# A nanobody against a FlgD/Vpr Ig-like domain

The starting design is a 125-residue nanobody (VHH) that meets its target mainly through the CDR3 loop. The target is a FlgD/Vpr Ig-like domain-containing protein from Bacteroides sp. SM23_62, possibly just one domain of it.

Target sequence: MVPNEFELGQNYPNPFNPTTHIQYAIARTADVSLSIFDLMGREIKTLVSDKKSQGSYTAIWDGTDNTGQKVASGIYFYRLKSDGITLTKRMVLLR

Starting nanobody: EVQLVESGGGLVQPGGSLRLSCAASGFTSSSASMAWFRQAPGKEREGVSGIELSDGKTYYADSVKGRFTISSDNAKNTVYLQMNSLRPEDTAVYYCARIPFGLEDFRDEELFVYWGKGTLVTVSS

Computed backbone of the complex, before any changes:
């Protein structure tokens, strides 16, 4: 029930338009960053940036950048960074 | 336009050597990584080797360690795979692939968004 490993789930739905959910697990209290990146590796949205206790969480992305502007259809990456661990997955936005 | 173009495939006898090249164009990220994958007939595509372009750190599948060497020439935006002591089991179409991040697992092909069209390597008497 309580996660013993850091985990990053595949977003759902995928492909999505324009909203998707990302489940992740934190194995022990740590600073957590979950961000969206474009194909060139540029950060376009920060979904999570704070300290999280051990547990399972869900983040939601609505297909916008940090200024609230819609991003184009395409492939994006999302990356979880916490406690020296980095996990990356990709997703497809189809408007 | 971004492109990856493989070259250097061909027919070689067992025990022989080949050097594959992957020329990249249209990319701007210095923190990217490149990997070689291969797909033999009737098999799933598998990761062979990877390199982080920022620091030159390299990775190899156990089946090729000691025989294959990956390297990069960042000035030419080209990655190489030197394949020595080739075996019939190395026969496959070899693909280069690119991700705009450091490598977490060079074998995880779903993370790679840019792919070349492949170059055929045949190891046969």
């Amino acid at each position: 029930m309580v996660p013993n490993e850091f985990e990053l789930g595949q977003n759902y739905p995928n492909p999505f338009n324009p909203t998707t959910h990302i489940q992740y697990a934190i194995a022990r209290t740590a600073d957590v960053s979950l961000s969206i990146f474009d194909l060139m590796g540029r950060e376009i949205k920060t979904l999570v940036s704070d300290k999280k206790s051990q547990g399972s969480y869900t983040a939601i992305w609505d297909g916008t950048d940090n200024t609230g502007q819609k991003v184009a259809s395409g492939i994006y990456f999302y990356r979880l960074k916490s406690d020296g661990i980095t996990l990356t997955k990709r997703m497809v936005l189809l408007r | 336009e971004v492109q990856l173009v493989e070259s250097g495939g061909g027919l070689v006898q067992p025990g022989g050597s080949l050097r594959l090249s992957c020329a990249a164009s249209g990319f701007t990220s210095s923190s990217a990584s490149m990997a070689w994958f291969r797909q033999a007939p009737g098999k799933e595509r598998e990761g062979v080797s990877g390199i982080e372009l920022s620091d030159g750190k390299t990775y190899y599948a156990d089946s090729v360690k000691g025989r294959f060497t990956i390297s990069s020439d960042n000035a030419k935006n080209t990655v190489y795979l030197q394949m020595n002591s080739l075996r019939p089991e190395d026969t496959a179409v070899y693909y280069c692939a690119r991700i705009p991040f450091g490598l977490e697992d060079f074998r995880d092909e779903e993370l790679f968004v840019y792919w070349g069209k492949g170059t055929l390597v045949t190891v046969s008497s």

Residues are numbered sequentially along each chain, without an antibody numbering scheme. All structures and binding outcomes here are computed, and none has been tested experimentally.

The binder's Ile99, Pro100, Phe101 and Val113 gather around the target's Phe77, with Val113 also reaching Leu39 in a target loop. Along a target strand, the binder's Glu104 hydrogen-bonds to Thr88, Leu111 rests against Thr88 and Lys89, and the backbone of Glu110 bonds to Arg90. Each trial makes replacements in the best design so far and is compared with it.

## The Phe77 patch and its edges

What does G26S+S29D+V113L do? Predicted binding is weaker. In CDR1, Gly26 and Ser29 only graze the target's Met40, whereas Val113 nestles among its Leu39, Ile75, Phe77 and Arg90. The variant cannot be placed reliably on the target. A longer leucine may crowd that site, but the CDR1 replacements could also be responsible.

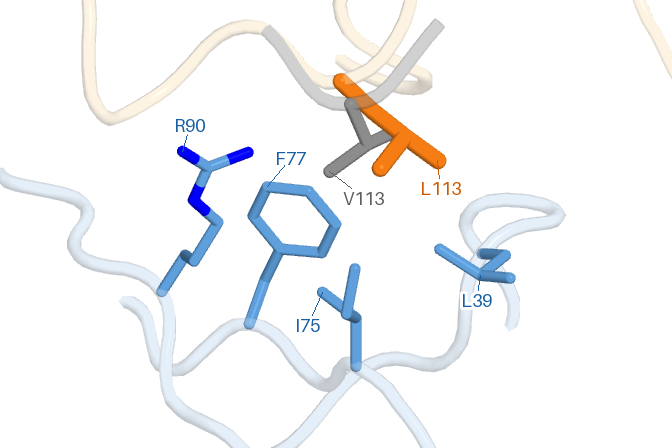
V113L beside the target's Leu39, Ile75, Phe77 and Arg90, with the old side chain gray, the new one orange and target residues blue. Each close-up shows one of several predicted models, with close polar atoms joined by dashes; the text counts only contacts that most of the models share.

How does E104L fare? It scores below the starting design. Glu104 lies against the target's Leu87 and Thr88 and hydrogen-bonds to the latter, including its backbone. Leucine's side chain cannot form such bonds, which may matter in this version of the loop, and the binding geometry becomes uncertain.

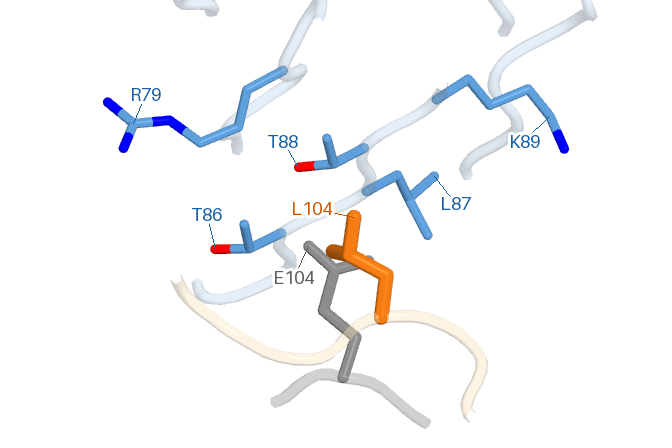
E104L near the target's Arg79, Leu87 and Thr88.

What follows from F101Y+L111D+Y114Q? Computed binding goes down, with no dependable pose. Phe101 sits against the target's Phe37, Gly41, Phe77 and Arg79, Leu111 covers Thr88 and Lys89, and Tyr114 only brushes Leu39 and Met40. Burying a new hydroxyl or charge could be costly, though the three effects cannot be separated.

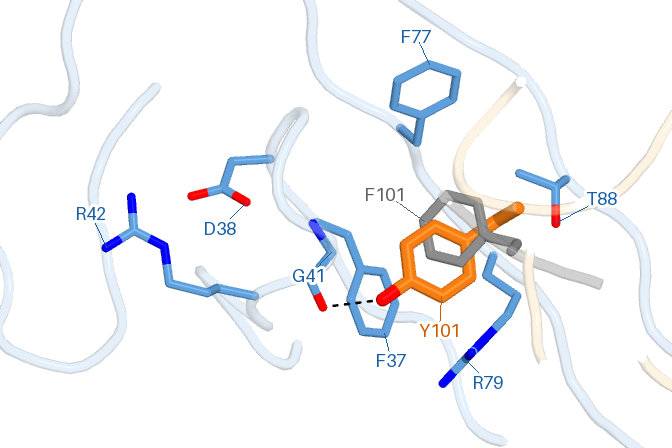
F101Y among the target's Phe37, Gly41, Phe77 and Arg79.

## Around Arg79 and Leu39

What about I99T+L103D? Predicted binding is stronger, and both replacements are carried forward. Leu103 has no lasting target contact, but Asp103 forms a salt bridge with the target's positively charged Arg79. Thr99 gives up isoleucine's contact with the target's Phe77, which the binder's Pro100 also leaves and Leu111 now reaches. Glu104 loses its contacts with the target's Leu87 and the Thr88 backbone. The charge pair is a plausible source of the gain, although Thr99 may contribute.

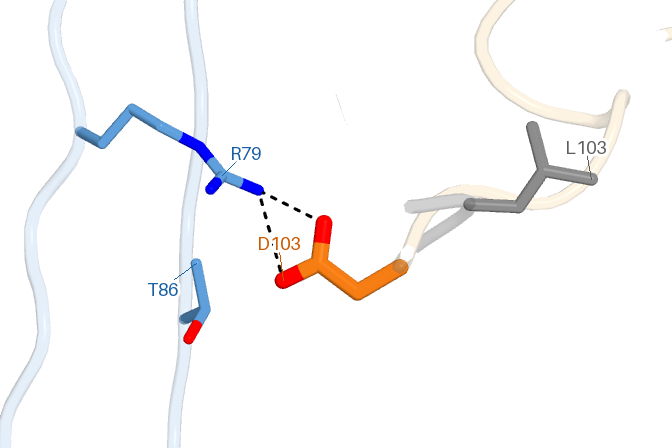
L103D with the target's Arg79 and Thr86.

How does D103I compare? It scores below the best design so far. Isoleucine cannot pair with the target's Arg79, and the variant finds no convincing placement. This suggests that aspartate suits this charged edge better than a hydrophobic side chain.

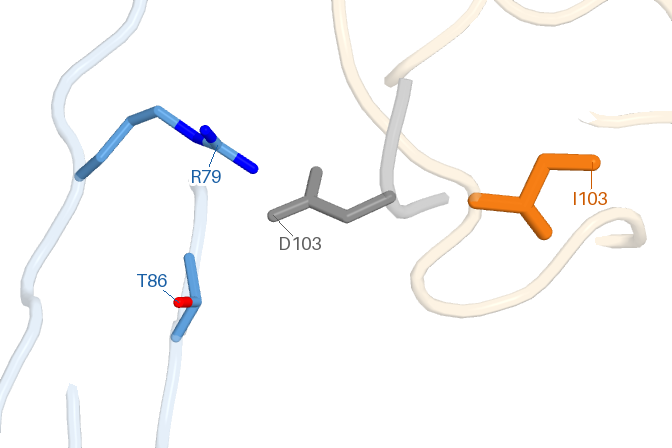
D103I laid onto the earlier design's pose, near the target's Arg79 and Thr86.

What happens with V113R+Y114G? Computed binding falls sharply, and the pose is unresolved. Val113 touches the target's Leu39 and Phe77, while Tyr114 now hydrogen-bonds to the Leu39 backbone. Arginine brings a long, charged chain to a greasy surface, and glycine removes the tyrosine side chain entirely. Either could be damaging.

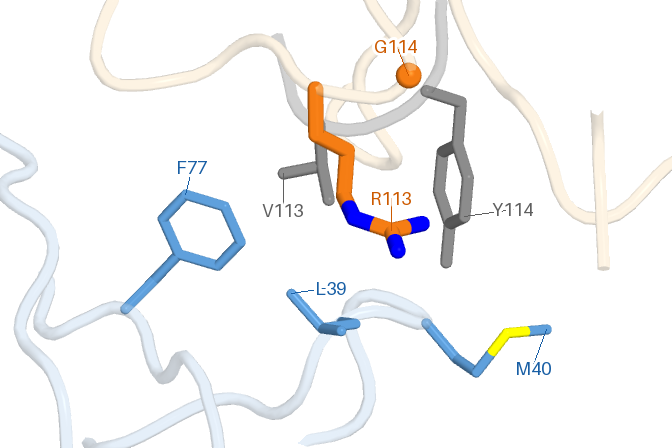
V113R+Y114G by the target's Leu39, Met40 and Phe77.

## Between Phe37 and Thr88

What is the effect of F101M? Computed binding goes up, and Met101 is kept. It touches the same target residues as the phenylalanine it replaces: Phe37, Phe77, Arg79 and Thr88. The changes lie nearby. The binder's Pro100 trades the target's Gly41 for Phe77, Leu111 gains Lys89, and the Gly102 backbone bonds to Arg79, while Asp103 loses its salt bridge. Flexible methionine may fill the same hydrophobic site while letting the loop settle more comfortably.

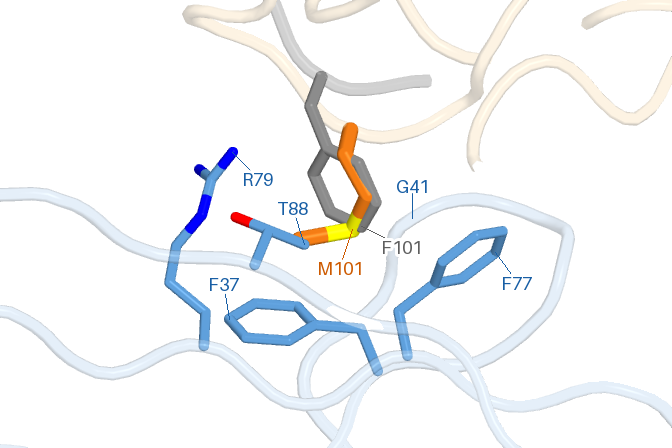
F101M among the target's Phe37, Phe77, Arg79 and Thr88.

Where does E52N+E104P+V113S land? It scores far below the best design so far, without a trustworthy pose. Glu52 in CDR2 has no regular target contact, but Glu104 now forms a salt bridge with the target's Arg79 as well as bonding to Thr88. Proline removes those interactions and constrains the backbone. Serine offers little to the target's hydrophobic Leu39, Ile75 and Phe77, where Val113 sits. The loss may have several causes.

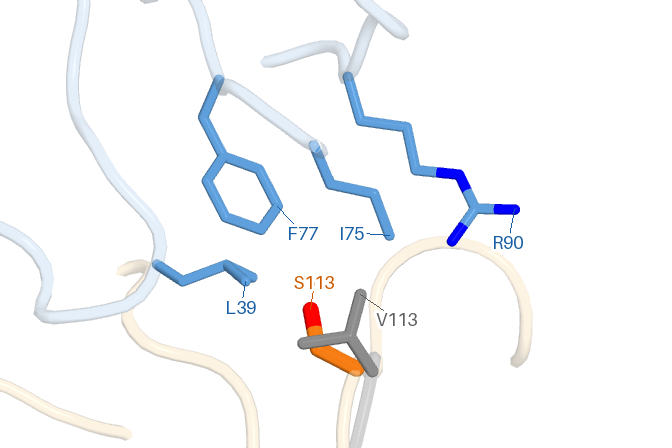
V113S laid onto the earlier design's pose, by the target's Leu39, Ile75 and Phe77.

And M101F+E104L+L111M? Predicted binding is much weaker. Phe101 gains the target's Gly41 but loses Thr88, and the binder's Pro100 shifts from Phe77 back to Gly41. Leu104 only skims the target's Thr88, without glutamate's polar bonds, and Met111 keeps Phe77 and Thr88 but misses Lys89. Undoing the methionine at 101 probably accounts for part of the decline.

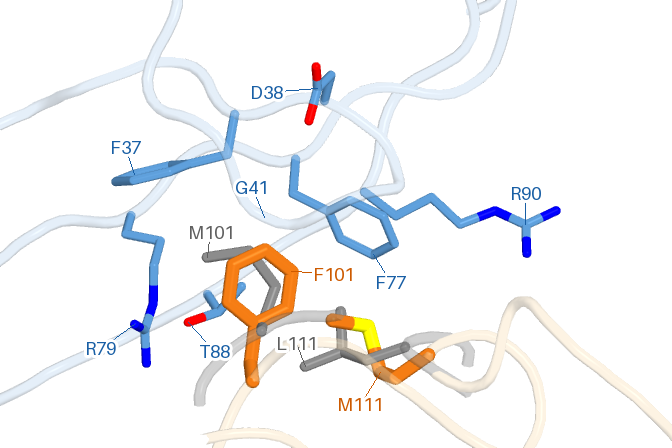
M101F+L111M with the target's Phe37, Gly41, Phe77 and Thr88.

## CDR1 and the flanks of CDR3

What does T28F+M101N bring? Computed binding drops steeply, and no clear binding geometry emerges. Thr28 in CDR1 rests on the target's Met40, where phenylalanine would need more room. Asparagine at 101 puts a short, polar group where methionine meets the target's Phe37 and Phe77. That seems a poor match, though neither replacement is tested alone.

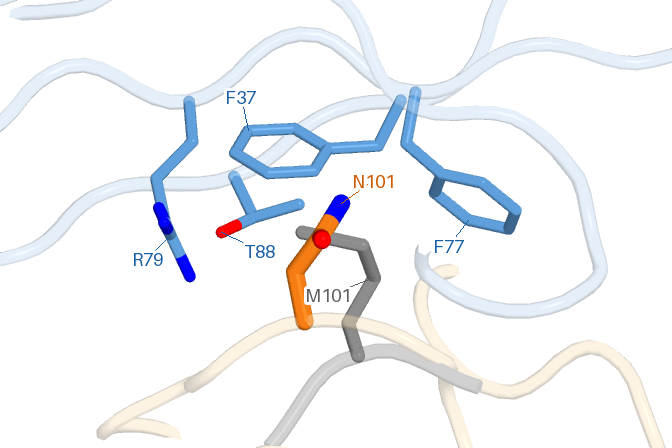
M101N facing the target's Phe37, Phe77, Arg79 and Thr88.

How does A32G+E104V+Y114W turn out? It scores above the best design so far, and all three replacements stay. Position 32 makes no consistent target contact before or after. Val104 gives up glutamate's bonds to the target's Arg79 and Thr88 and only grazes Arg79, so those bonds are dispensable in this combination. Trp114 exchanges tyrosine's hydrogen bond for packing against the target's Leu39, while the binder's Pro100 loses Met40. The broad tryptophan ring may suit Leu39, but the contacts do not clearly explain the gain.

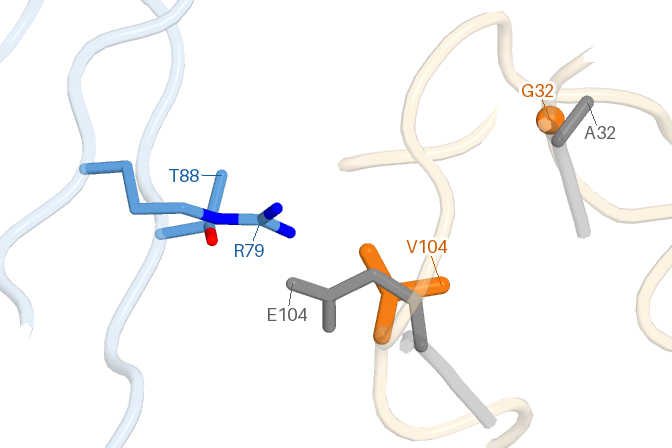
E104V+A32G, with the target's Arg79 and Thr88.

What comes of P100T+V113W? Predicted binding is far weaker, and the variant's position on the target is uncertain. Pro100 and Val113 both lean on the target's Leu39 and Phe77, with valine also touching Ile75. Threonine loosens a backbone that proline restrains, and tryptophan may be too bulky for valine's place.

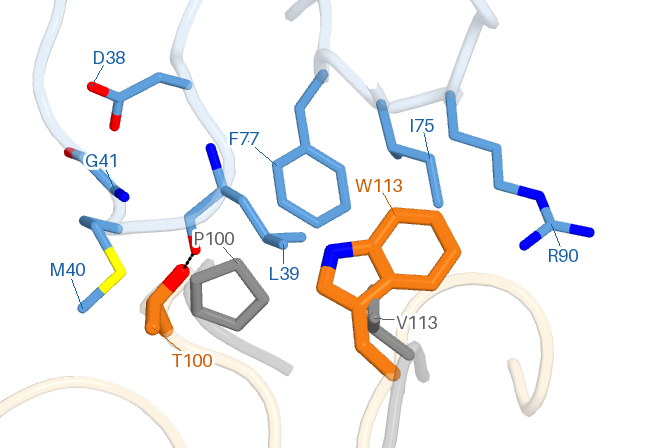
P100T+V113W near the target's Leu39, Ile75 and Phe77.

## From the Leu39 loop to Arg90

How does M101F+D103L+L111M score? It falls far below the best design so far. Phe101 gains the target's Gly41 but loses Arg79. Leu103 lacks the backbone bond that Asp103 makes to Arg79, and Met111 again misses Lys89. The binder's Pro100 moves from the target's Phe77 to Met40 and Gly41, Trp114 picks up Met40, and Glu110 loses its bond to Arg90. The loop appears to shift away from the target's strands, and the added contacts do not compensate.

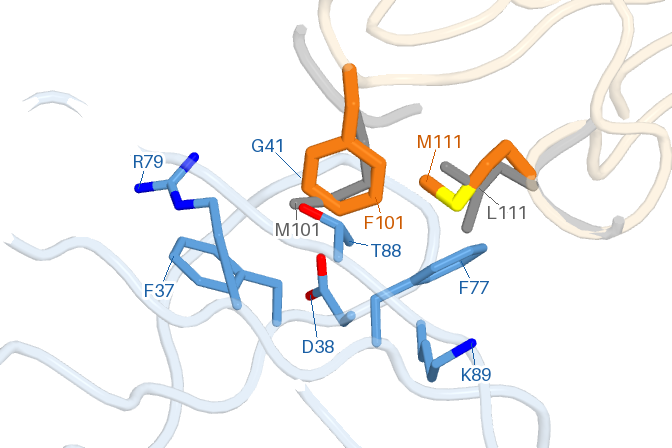
M101F+L111M beside the target's Phe37, Gly41, Phe77, Thr88 and Lys89.

What does P100T+E110D change? Computed binding goes down. Thr100 hydrogen-bonds to the backbone of the target's Leu39 and Gly41 and touches Leu39 and Met40, but lacks proline's contact with Phe77. Asp110 preserves the backbone bond to the target's Arg90, and the binder's Asp103 gains packing and a hydrogen bond with Thr86. The extra bonds may not repay the loss of proline's rigidity and fit. Because a pose survives here, tryptophan looks the likelier disruption in P100T+V113W.

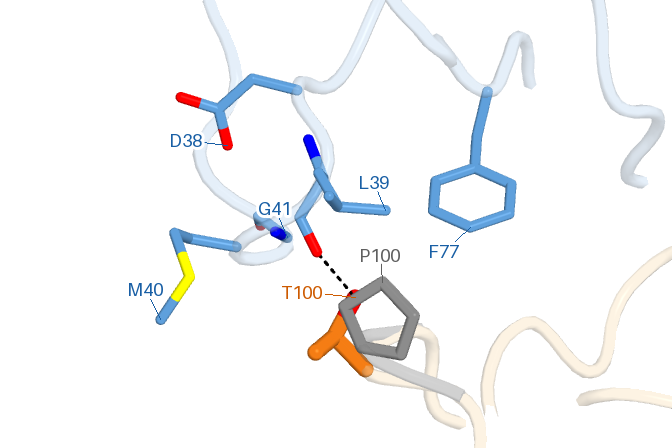
P100T alongside the target's Leu39, Met40, Gly41 and Phe77.

What about E110Q+L111Q? Predicted binding weakens greatly. Gln110 makes only glancing contact with the target's Arg90, whose backbone-bonding partner becomes the binder's Phe112. Gln111 touches the target's Thr88 and bonds to its backbone, but loses leucine's contacts with Phe77 and Lys89. Lost hydrophobic cover and the removal of a negative charge near Arg90 could both matter.

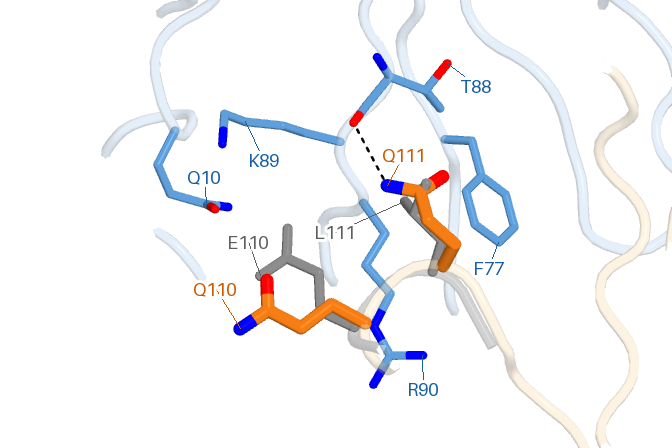
L111Q+E110Q with the target's Phe77, Thr88, Lys89 and Arg90.

How does P100I+V104E+F112R do? It scores far below the best design so far and yields no reliable pose. Isoleucine replaces the proline ring resting on the target's Leu39 and Phe77. Val104 and Phe112 have only marginal contacts, with the target's Arg79 and Arg90 respectively. Glutamate at 104 was tolerated earlier, so suspicion falls more on the altered shape at 100 or repulsion between Arg112 and the target's Arg90.

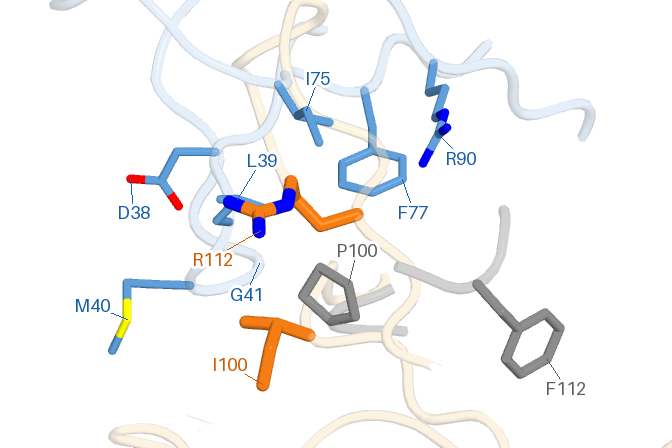
P100I+F112R laid onto the earlier design's pose, near the target's Leu39, Phe77 and Arg90.

## What this target wants

The best design overall carries A32G+I99T+F101M+L103D+E104V+Y114W. Its predicted binding is much stronger than that of the start, and its interface is modeled with confidence.

Final nanobody: EVQLVESGGGLVQPGGSLRLSCAASGFTSSSGSMAWFRQAPGKEREGVSGIELSDGKTYYADSVKGRFTISSDNAKNTVYLQMNSLRPEDTAVYYCARTPMGDVDFRDEELFVWWGKGTLVTVSS

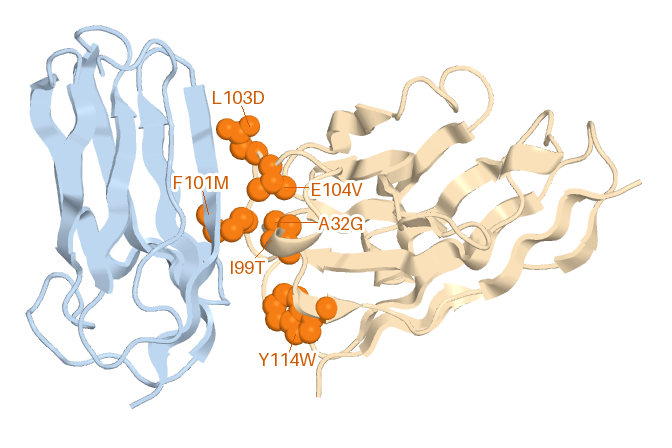
The whole final complex, with the target pale blue, the binder pale orange and side chains that differ from the start as orange spheres.

The predictions favor close hydrophobic packing around the target's Phe77, supplied by the binder's rigid Pro100, flexible Met101, Leu111 and compact Val113. Methionine at 101 is the clearest preference, since it improves on phenylalanine with no other change. Trp114 extends the packing over the target's Leu39, though its own contribution is unproven.

At the edges, the models favor bonds from the binder's backbone: Gly102 and Asp103 to the target's Arg79, and Glu110 to Arg90. Aspartate is preferred to the hydrophobic residues tried at 103, even though its salt bridge does not persist. Position 104 depends on context, with valine accepted in combination and leucine unfavorable alone.

The predictions argue against polar or charged side chains at 101, 111 and 113, against enlarging Val113 and against replacing Pro100, although all these warnings come from combined replacements. Designs that trade contact with the target's Phe77 for extra hydrogen bonds score lower when the trade is made at 100 or 111.